Nanobody substitutions at the surface of a Rieske domain protein

The target is a Rieske 2Fe-2S domain-containing protein from Thiospirillum jenense. Its site comprises largely hydrophobic strands, the adjoining loops and a helix bearing two glutamates.

Target sequence: MVAVAWVNELAEGQFKQVEVNGQAFIIAEAHGLIYALADQCGHEDYPLSYGCIHGDTIKCSLHGSRFDLLTGFPLDEPAELPVPVYRVVVGFDRVWIDPREPVDPEEYYHEVKGY

Starting nanobody (VHH): QVQLVESGGGSVQAGGSLRLSCAASGNINSDYVIGWFRQAPGKEREGVAALILKDGSTYYADSVKGRFTVSLDNAKNTVYLQMNSLKPEDTALYYCAALRRRRIPIYAGEENYDYWGQGTQVTVSA

Predicted structure:
């Protein structure tokens, strides 16, 4: 796993872009939880980091589509495909991701719910 | 209902190597994170390395990165900490600990580790 932030680096509703091995990611904090997503809005390779966080979503500035921070699922048209999300670990005062393995949204959702 | 037993501690000269073992038993499974922690005299306990059993992912404290490696032997349910290029400041009581993941993100601060071993002493002399 790769360290991408300090645990206290972000405030509520903030995010940062990070690059790992030429691949861009968003690290976001919302409602006390930390999320990791690909910095990509749909098929157009447009950075989500140009957008803004709204509640538990990130809104793409190009198309206006919102994506759920937990699952990466699109909530609004025109987006049709989820944004890849990544497993987050907070430990040793750092935020860690595995940039090689996006999580299946269904599997991630079940793990968060605890069954 | 997880039990952890460390072994492999001892004394070594600076620049030497040791391998610590953490034998895990009980209801341990892929839902756990195994962490290595250490406490030097007069200091607070600190995280050293961690292994996420679900996917084999690892992460390390900056002070040990490139020198220490954590690994798993699935057949023996044993996690190893290989410590190379040891320094006197690595002298500490080393613990393994287990955290059951219940939510994502995984909050793996030491206060969230439910099960702890007794510790094994590592002494590195100049």
């Amino acid at each position: 796993m790769v360290a991408v932030a300090w645990v206290n680096e972000l405030a509520e509703g903030q995010f940062k872009q990070v690059e790992v091995n030429g691949q861009a990611f968003i690290i976001a904090e919302a409602h006390g939880l930390i999320y990791a997503l690909a910095d990509q809005c749909g098929h157009e390779d447009y950075p989500l980091s140009y957008g803004c966080i709204h509640g538990d979503t990130i809104k793409c500035s190009l198309h206006g589509s919102r994506f759920d921070l937990l699952t990466g699922f699109p909530l609004d048209e025109p987006a049709e495909l989820p944004v890849p999300v990544y497993r987050v670990v907070v430990g040793f005062d750092r935020v860690w991701i595995d940039p090689r393995e996006p999580v299946d949204p269904e599997e991630y959702y079940h793990e968060v719910k605890g069954y | 209902q997880v039990q952890l037993v460390e072994s492999g501690g001892g004394s070594v000269q600076a620049g030497g190597s040791l391998r610590l073992s953490c034998a895990a038993s009980g209801n341990i499974n892929s839902d756990y994170v195994i962490g290595w922690f250490r406490q030097a005299p007069g200091k607070e306990r600190e995280g050293v390395a961690a292994l996420i059993l679900k996917d084999g992912s690892t992460y390390y404290a900056d002070s040990v990165k490139g020198r220490f490696t954590v690994s798993l032997d699935n057949a023996k349910n044993t996690v190893y900490l290989q410590m190379n290029s040891l320094k006197p400041e690595d002298t500490a009581l080393y613990y393994c600990a287990a955290l059951r993941r219940r939510r994502i993100p995984i909050y793996a601060g030491e206060e969230n580790y439910d099960y702890w071993g007794q510790g094994t002493q590592v002494t590195v002399s100049a």

Numbering is sequential along each chain and follows no antibody scheme. Every structure and every effect on binding described here comes from computation rather than experiment.

1. A108L, in CDR3, is predicted to weaken binding greatly relative to the starting design. Binder Ala108 forms a backbone hydrogen bond with target Val90, whereas the variant cannot be placed reliably. Leucine can make the same bond, so its bulk may be hard to accommodate in this design.

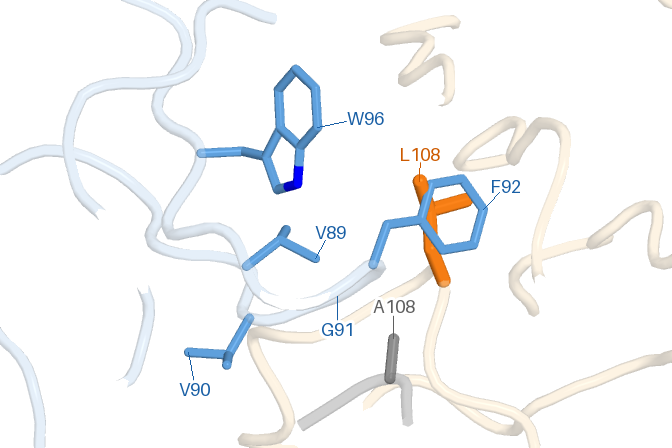
A108L overlaid on the earlier pose near target Val90 and Phe92, with the old side chain gray, the new one orange and target residues blue. Here and below, any dashes link polar atoms that lie close in one sampled model; a bond that most other predictions lack is treated as absent in the text.

2. I52W, in CDR2, is computed to be strongly unfavorable. Binder Ile52 rests against target Met1, and with tryptophan no dependable binding mode emerges. The large indole probably crowds this spot.

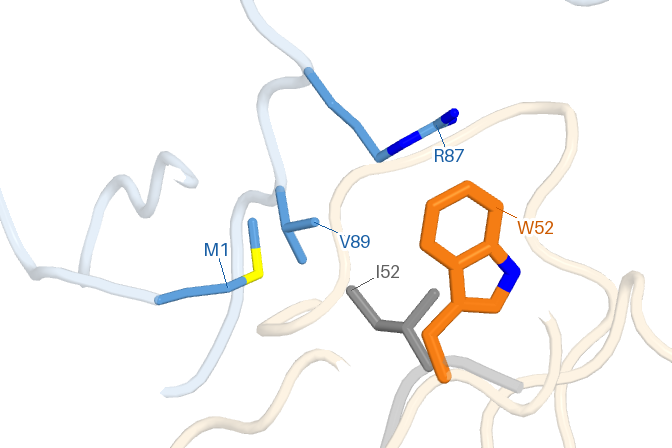
I52W overlaid on the earlier pose, with target Met1, Arg87 and Val89.

3. With Y59M, in CDR2, predicted affinity is lower. Binder Tyr59 lies against target Met1, Val89, Gly91, Phe92 and Trp96. Methionine keeps all but Gly91, while binder Thr58 loses its backbone hydrogen bond to target Met1. A flat ring may suit this patch better than a flexible chain.

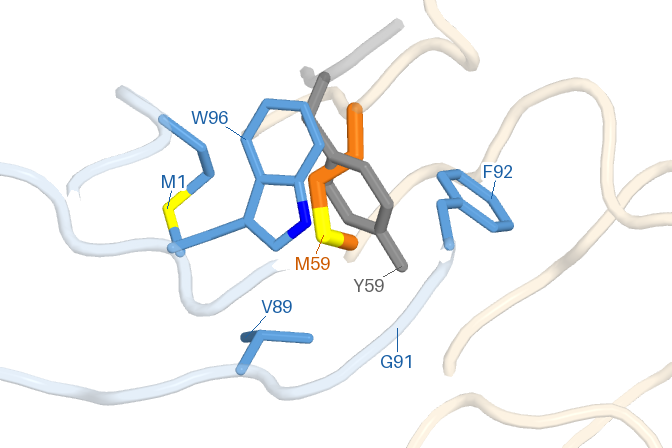
Y59M with target Met1, Val89, Gly91, Phe92 and Trp96.

4. K54L, in CDR2, makes the nanobody far less likely to bind, by the model. Binder Lys54 forms salt bridges with Glu107 and Glu111 on the target helix. The variant has no well-defined placement, suggesting that the positive charge helps orient the binder.

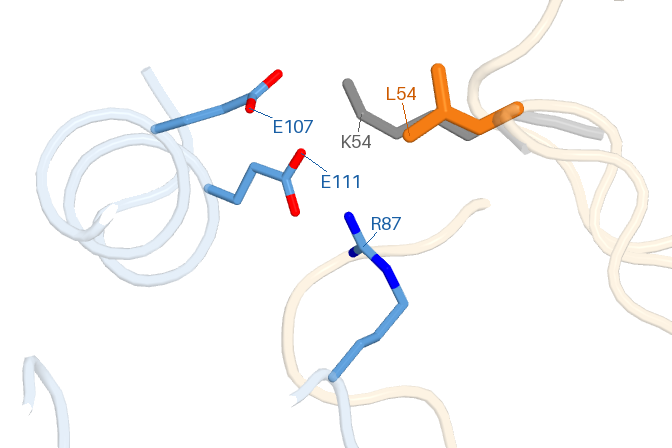
K54L overlaid on the earlier pose, with target Glu107 and Glu111.

5. G109S, in CDR3, is predicted to weaken binding sharply. Binder Gly109 only grazes target Val90, yet serine leaves the complex unresolved. The contacts do not explain this result.

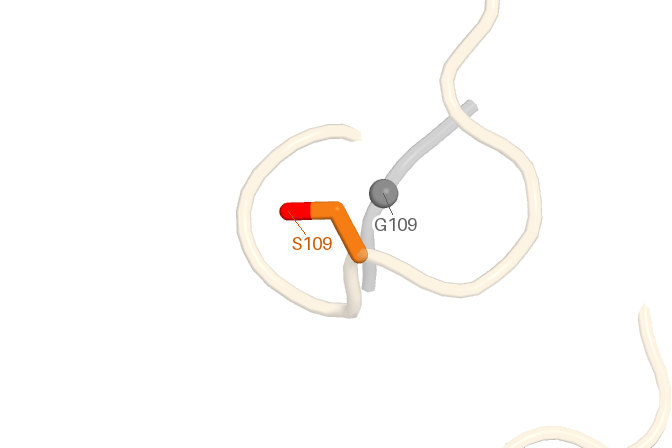
G109S overlaid on the earlier pose.

6. Y59V, R103E, I104V and I106L together leave predicted affinity about unchanged. Binder Val59 keeps target Met1, Phe92 and Trp96 but loses Val89 and Gly91. In CDR3, Glu103 gives up arginine's marginal contact with target Glu111. Binder Val104 still meets the target helix, and binder Leu106 retains the backbone bonds to target Val88 and Val90. These similar aliphatic side chains appear tolerated, but the starting design remains the running best.

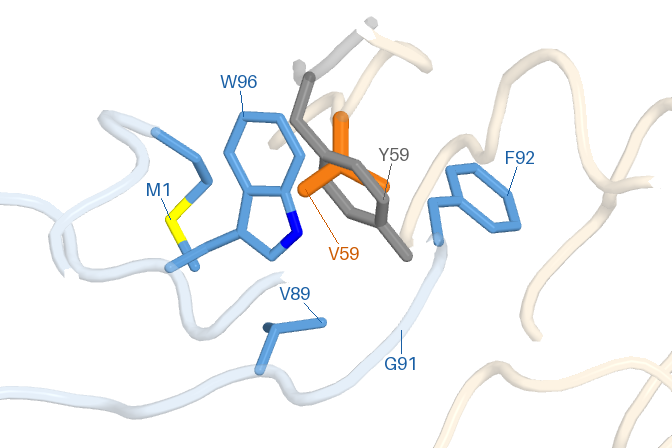
Y59V with target Met1, Val89, Gly91, Phe92 and Trp96.

7. S57H, in CDR2, is predicted to strengthen binding and is carried forward. Binder Ser57 contacts only target Met1. Histidine keeps that contact and adds hydrogen bonds to target Asp98 and Glu101, while binder Ile52 gains target Val89. The longer polar side chain plausibly helps by reaching carboxylates that serine cannot.

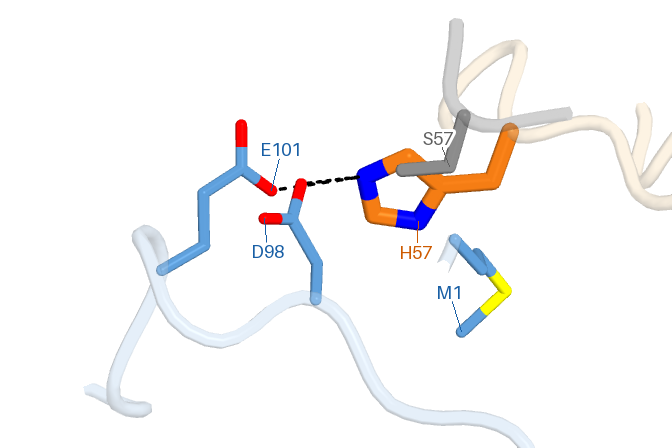
S57H with target Met1, Asp98 and Glu101.

8. G109K is computed to be highly unfavorable against the new running best. As with serine, a binder position with almost no target contact is changed and no credible complex forms. The loop may need glycine's small size or backbone freedom.

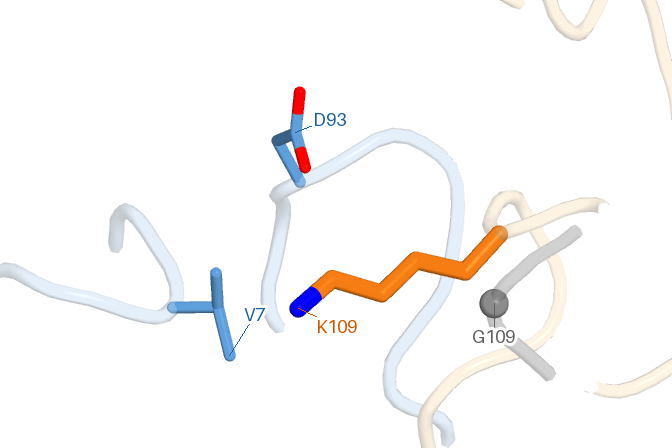
G109K overlaid on the earlier pose, with target Val7 and Asp93.

9. With Y107N, in CDR3, predicted affinity is far lower. Binder Tyr107 sits against target Leu33 and Val90 and hydrogen-bonds to the backbone of target Ile34. The variant's placement is uncertain, and asparagine is probably too short and polar to do both jobs.

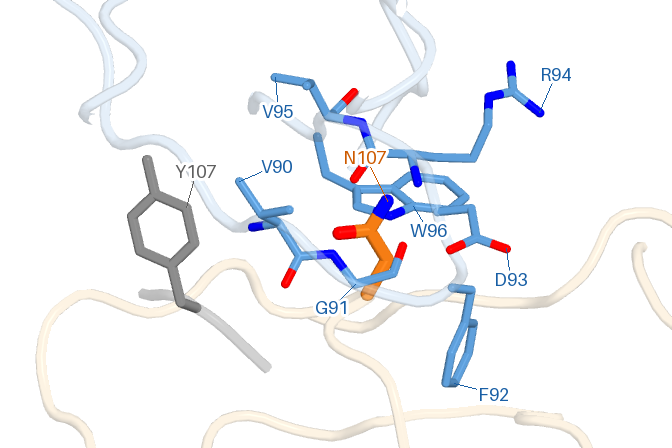
Y107N overlaid on the earlier pose, with target Val90 through Trp96.

10. I104P, in CDR3, makes the design more likely to bind, by the model, and joins the running best. Proline retains isoleucine's contacts with target Tyr108, Glu111 and Val112 but not Tyr115, and binder Arg103 now touches target Val112. The ring may stiffen the loop in a shape that fits the helix.

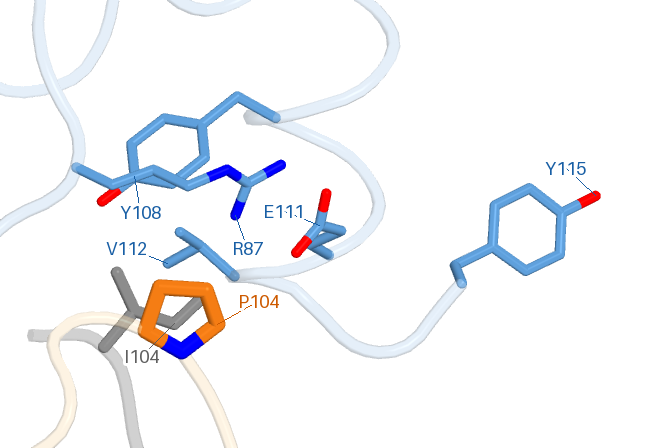
I104P with target Tyr108, Glu111, Val112 and Tyr115.

11. R102K, in CDR3, is computed to be roughly neutral and is not kept. Neither side chain holds a lasting contact with the target, and the charge is conserved.

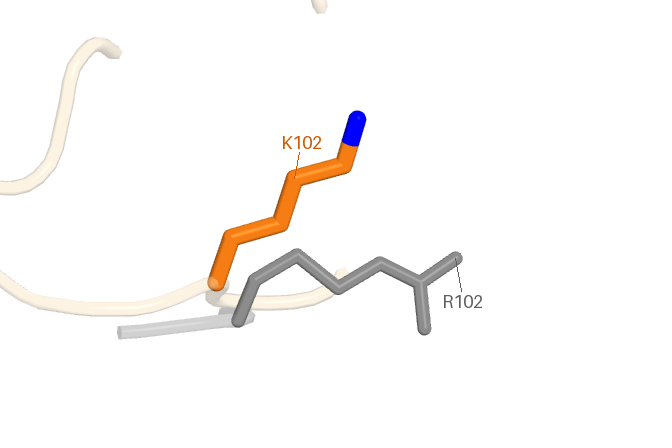
R102K in close-up.

12. I52L, H57L, I106V and Y107W together are predicted to weaken binding severely. The variant finds no settled position. Binder Leu57 cannot make histidine's hydrogen bonds, and the other substitutions reshape side chains that meet target Leu33, Val89 and Val90. No single change can be blamed.

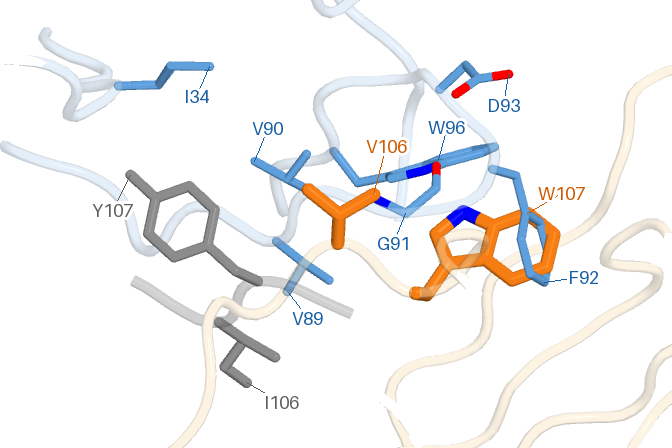
I106V and Y107W overlaid on the earlier pose, with target Ile34, Val89 and Val90.

13. With A50L, in CDR2, predicted affinity is much lower. Binder Ala50 scarcely reaches target Phe92, and leucine makes full contact. However, binder Phe37 loses that same partner, and hydrogen bonds from binder His57 to target Asp98 and from binder Thr58 to target Met1 disappear. The added bulk seems to displace neighboring contacts.

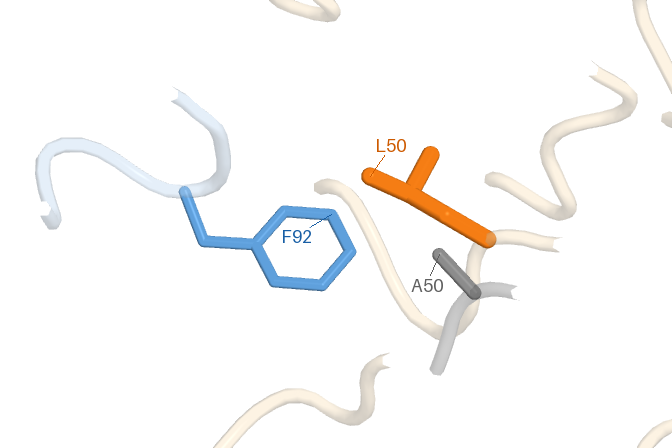
A50L with target Phe92.

14. A50F is computed to be unfavorable, though less so than leucine. The ring reaches target Val89, Gly91 and Phe92, but binder His57 loses its hydrogen bonds to target Asp98 and Glu101, and binder Thr58 loses its backbone bond. In this design, the wider packing apparently repays only part of the cost.

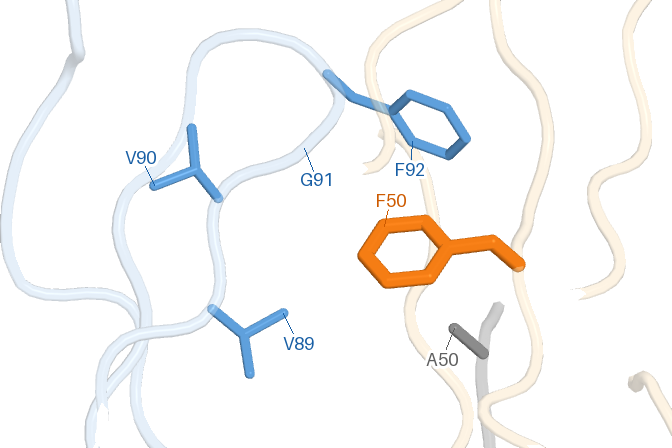
A50F with target Val89, Val90, Gly91 and Phe92.

15. T58I, Y59F, P104G and Y107V make the nanobody much less likely to bind, by the model. No reliable arrangement is found. Binder positions 58 and 59 lose their hydroxyls, Gly104 removes the ring facing the target helix, and Val107 lacks the hydroxyl for bonding to target Ile34. Any of these could contribute.

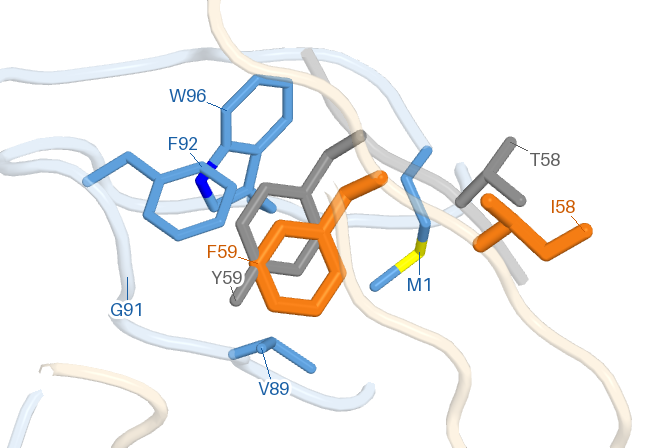
Y59F and T58I with target Met1, Val89, Phe92 and Trp96.

16. With A50F, R101I, P105T and A108L together, predicted affinity is higher, and all four are carried forward. The binder shifts on the target. Its Phe50 contacts target Phe92, and its Ile101 removes a positive charge near target Arg87. Binder Thr105 keeps target Val88 and adds a hydrogen bond to the backbone of target Ile34. Binder Leu108 keeps the backbone bond to target Val90 and gains target Val89 and Gly91. Salt bridges form from binder Lys54 and Arg100 to target Glu107 and Glu111, respectively. Binder Ala61 replaces Phe37 against target Phe92, and binder His57 loses its hydrogen bonds. A50F and A108L were each computed to be unfavorable alone, so the shift may make room for them, but the gain cannot be assigned to one substitution.

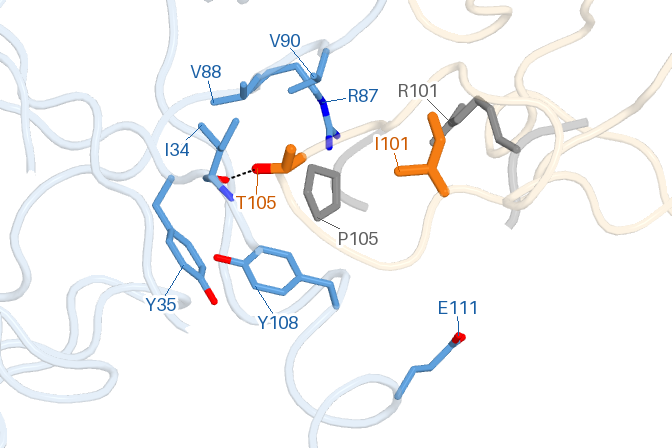
P105T and R101I with target Ile34, Arg87, Val88 and Glu111.

17. F50L, R102S, P104Q and T105Y together are computed to be very unfavorable and are not kept. In the running best, binder Pro104 nestles among target Leu70, Val85, Val103 and Tyr108, with its backbone bonded to target Arg87 and Val88. The variant has no convincing fit. Glutamine and tyrosine may disrupt this snug segment, although their effects cannot be separated from the other two.

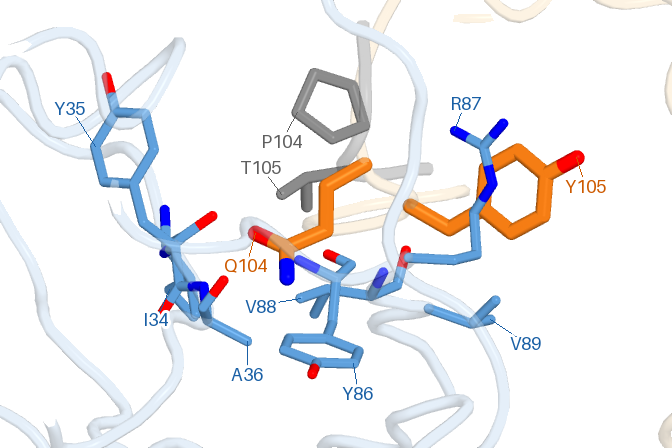
P104Q and T105Y overlaid on the earlier pose, with target Ile34, Arg87 and Val88.

The best design overall comes from round 16 and carries A50F, S57H, R101I, I104P, P105T and A108L. Its predicted affinity is far higher than that of the starting nanobody, and its interface is modelled with confidence.

Final sequence: QVQLVESGGGSVQAGGSLRLSCAASGNINSDYVIGWFRQAPGKEREGVAFLILKDGHTYYADSVKGRFTVSLDNAKNTVYLQMNSLKPEDTALYYCAALRIRRPTIYLGEENYDYWGQGTQVTVSA

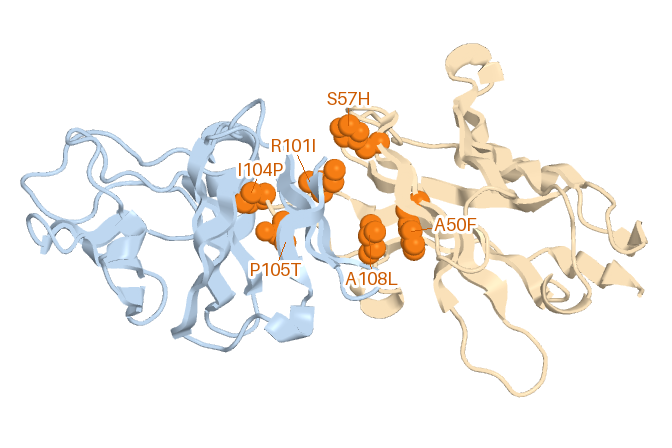
The final complex, with the target pale blue, the binder pale orange and side chains that differ from the start as orange spheres.

The predictions favor a binder whose CDR3 residues 104 to 108 pair their backbone with the target strand at Val88 and Val90. Along this binder segment, the preferred set is proline at 104, a small hydrogen-bonding residue at 105, aliphatic side chains at 106 and 108, and tyrosine at 107, followed by glycine at 109. Around it, they favor positive charges at binder 54 and 100 facing the helix glutamates, histidine at 57 beside target Met1, and tyrosine at 59 against target Val89 and Trp96.

Changes to avoid in the binder are tryptophan at 52, loss of the charge at 54, a short polar residue at 107 and replacement of Gly109. Larger hydrophobic side chains at 50 and 108 are predicted to weaken binding when introduced alone. They are favored only in the combination that also places isoleucine at 101 and threonine at 105.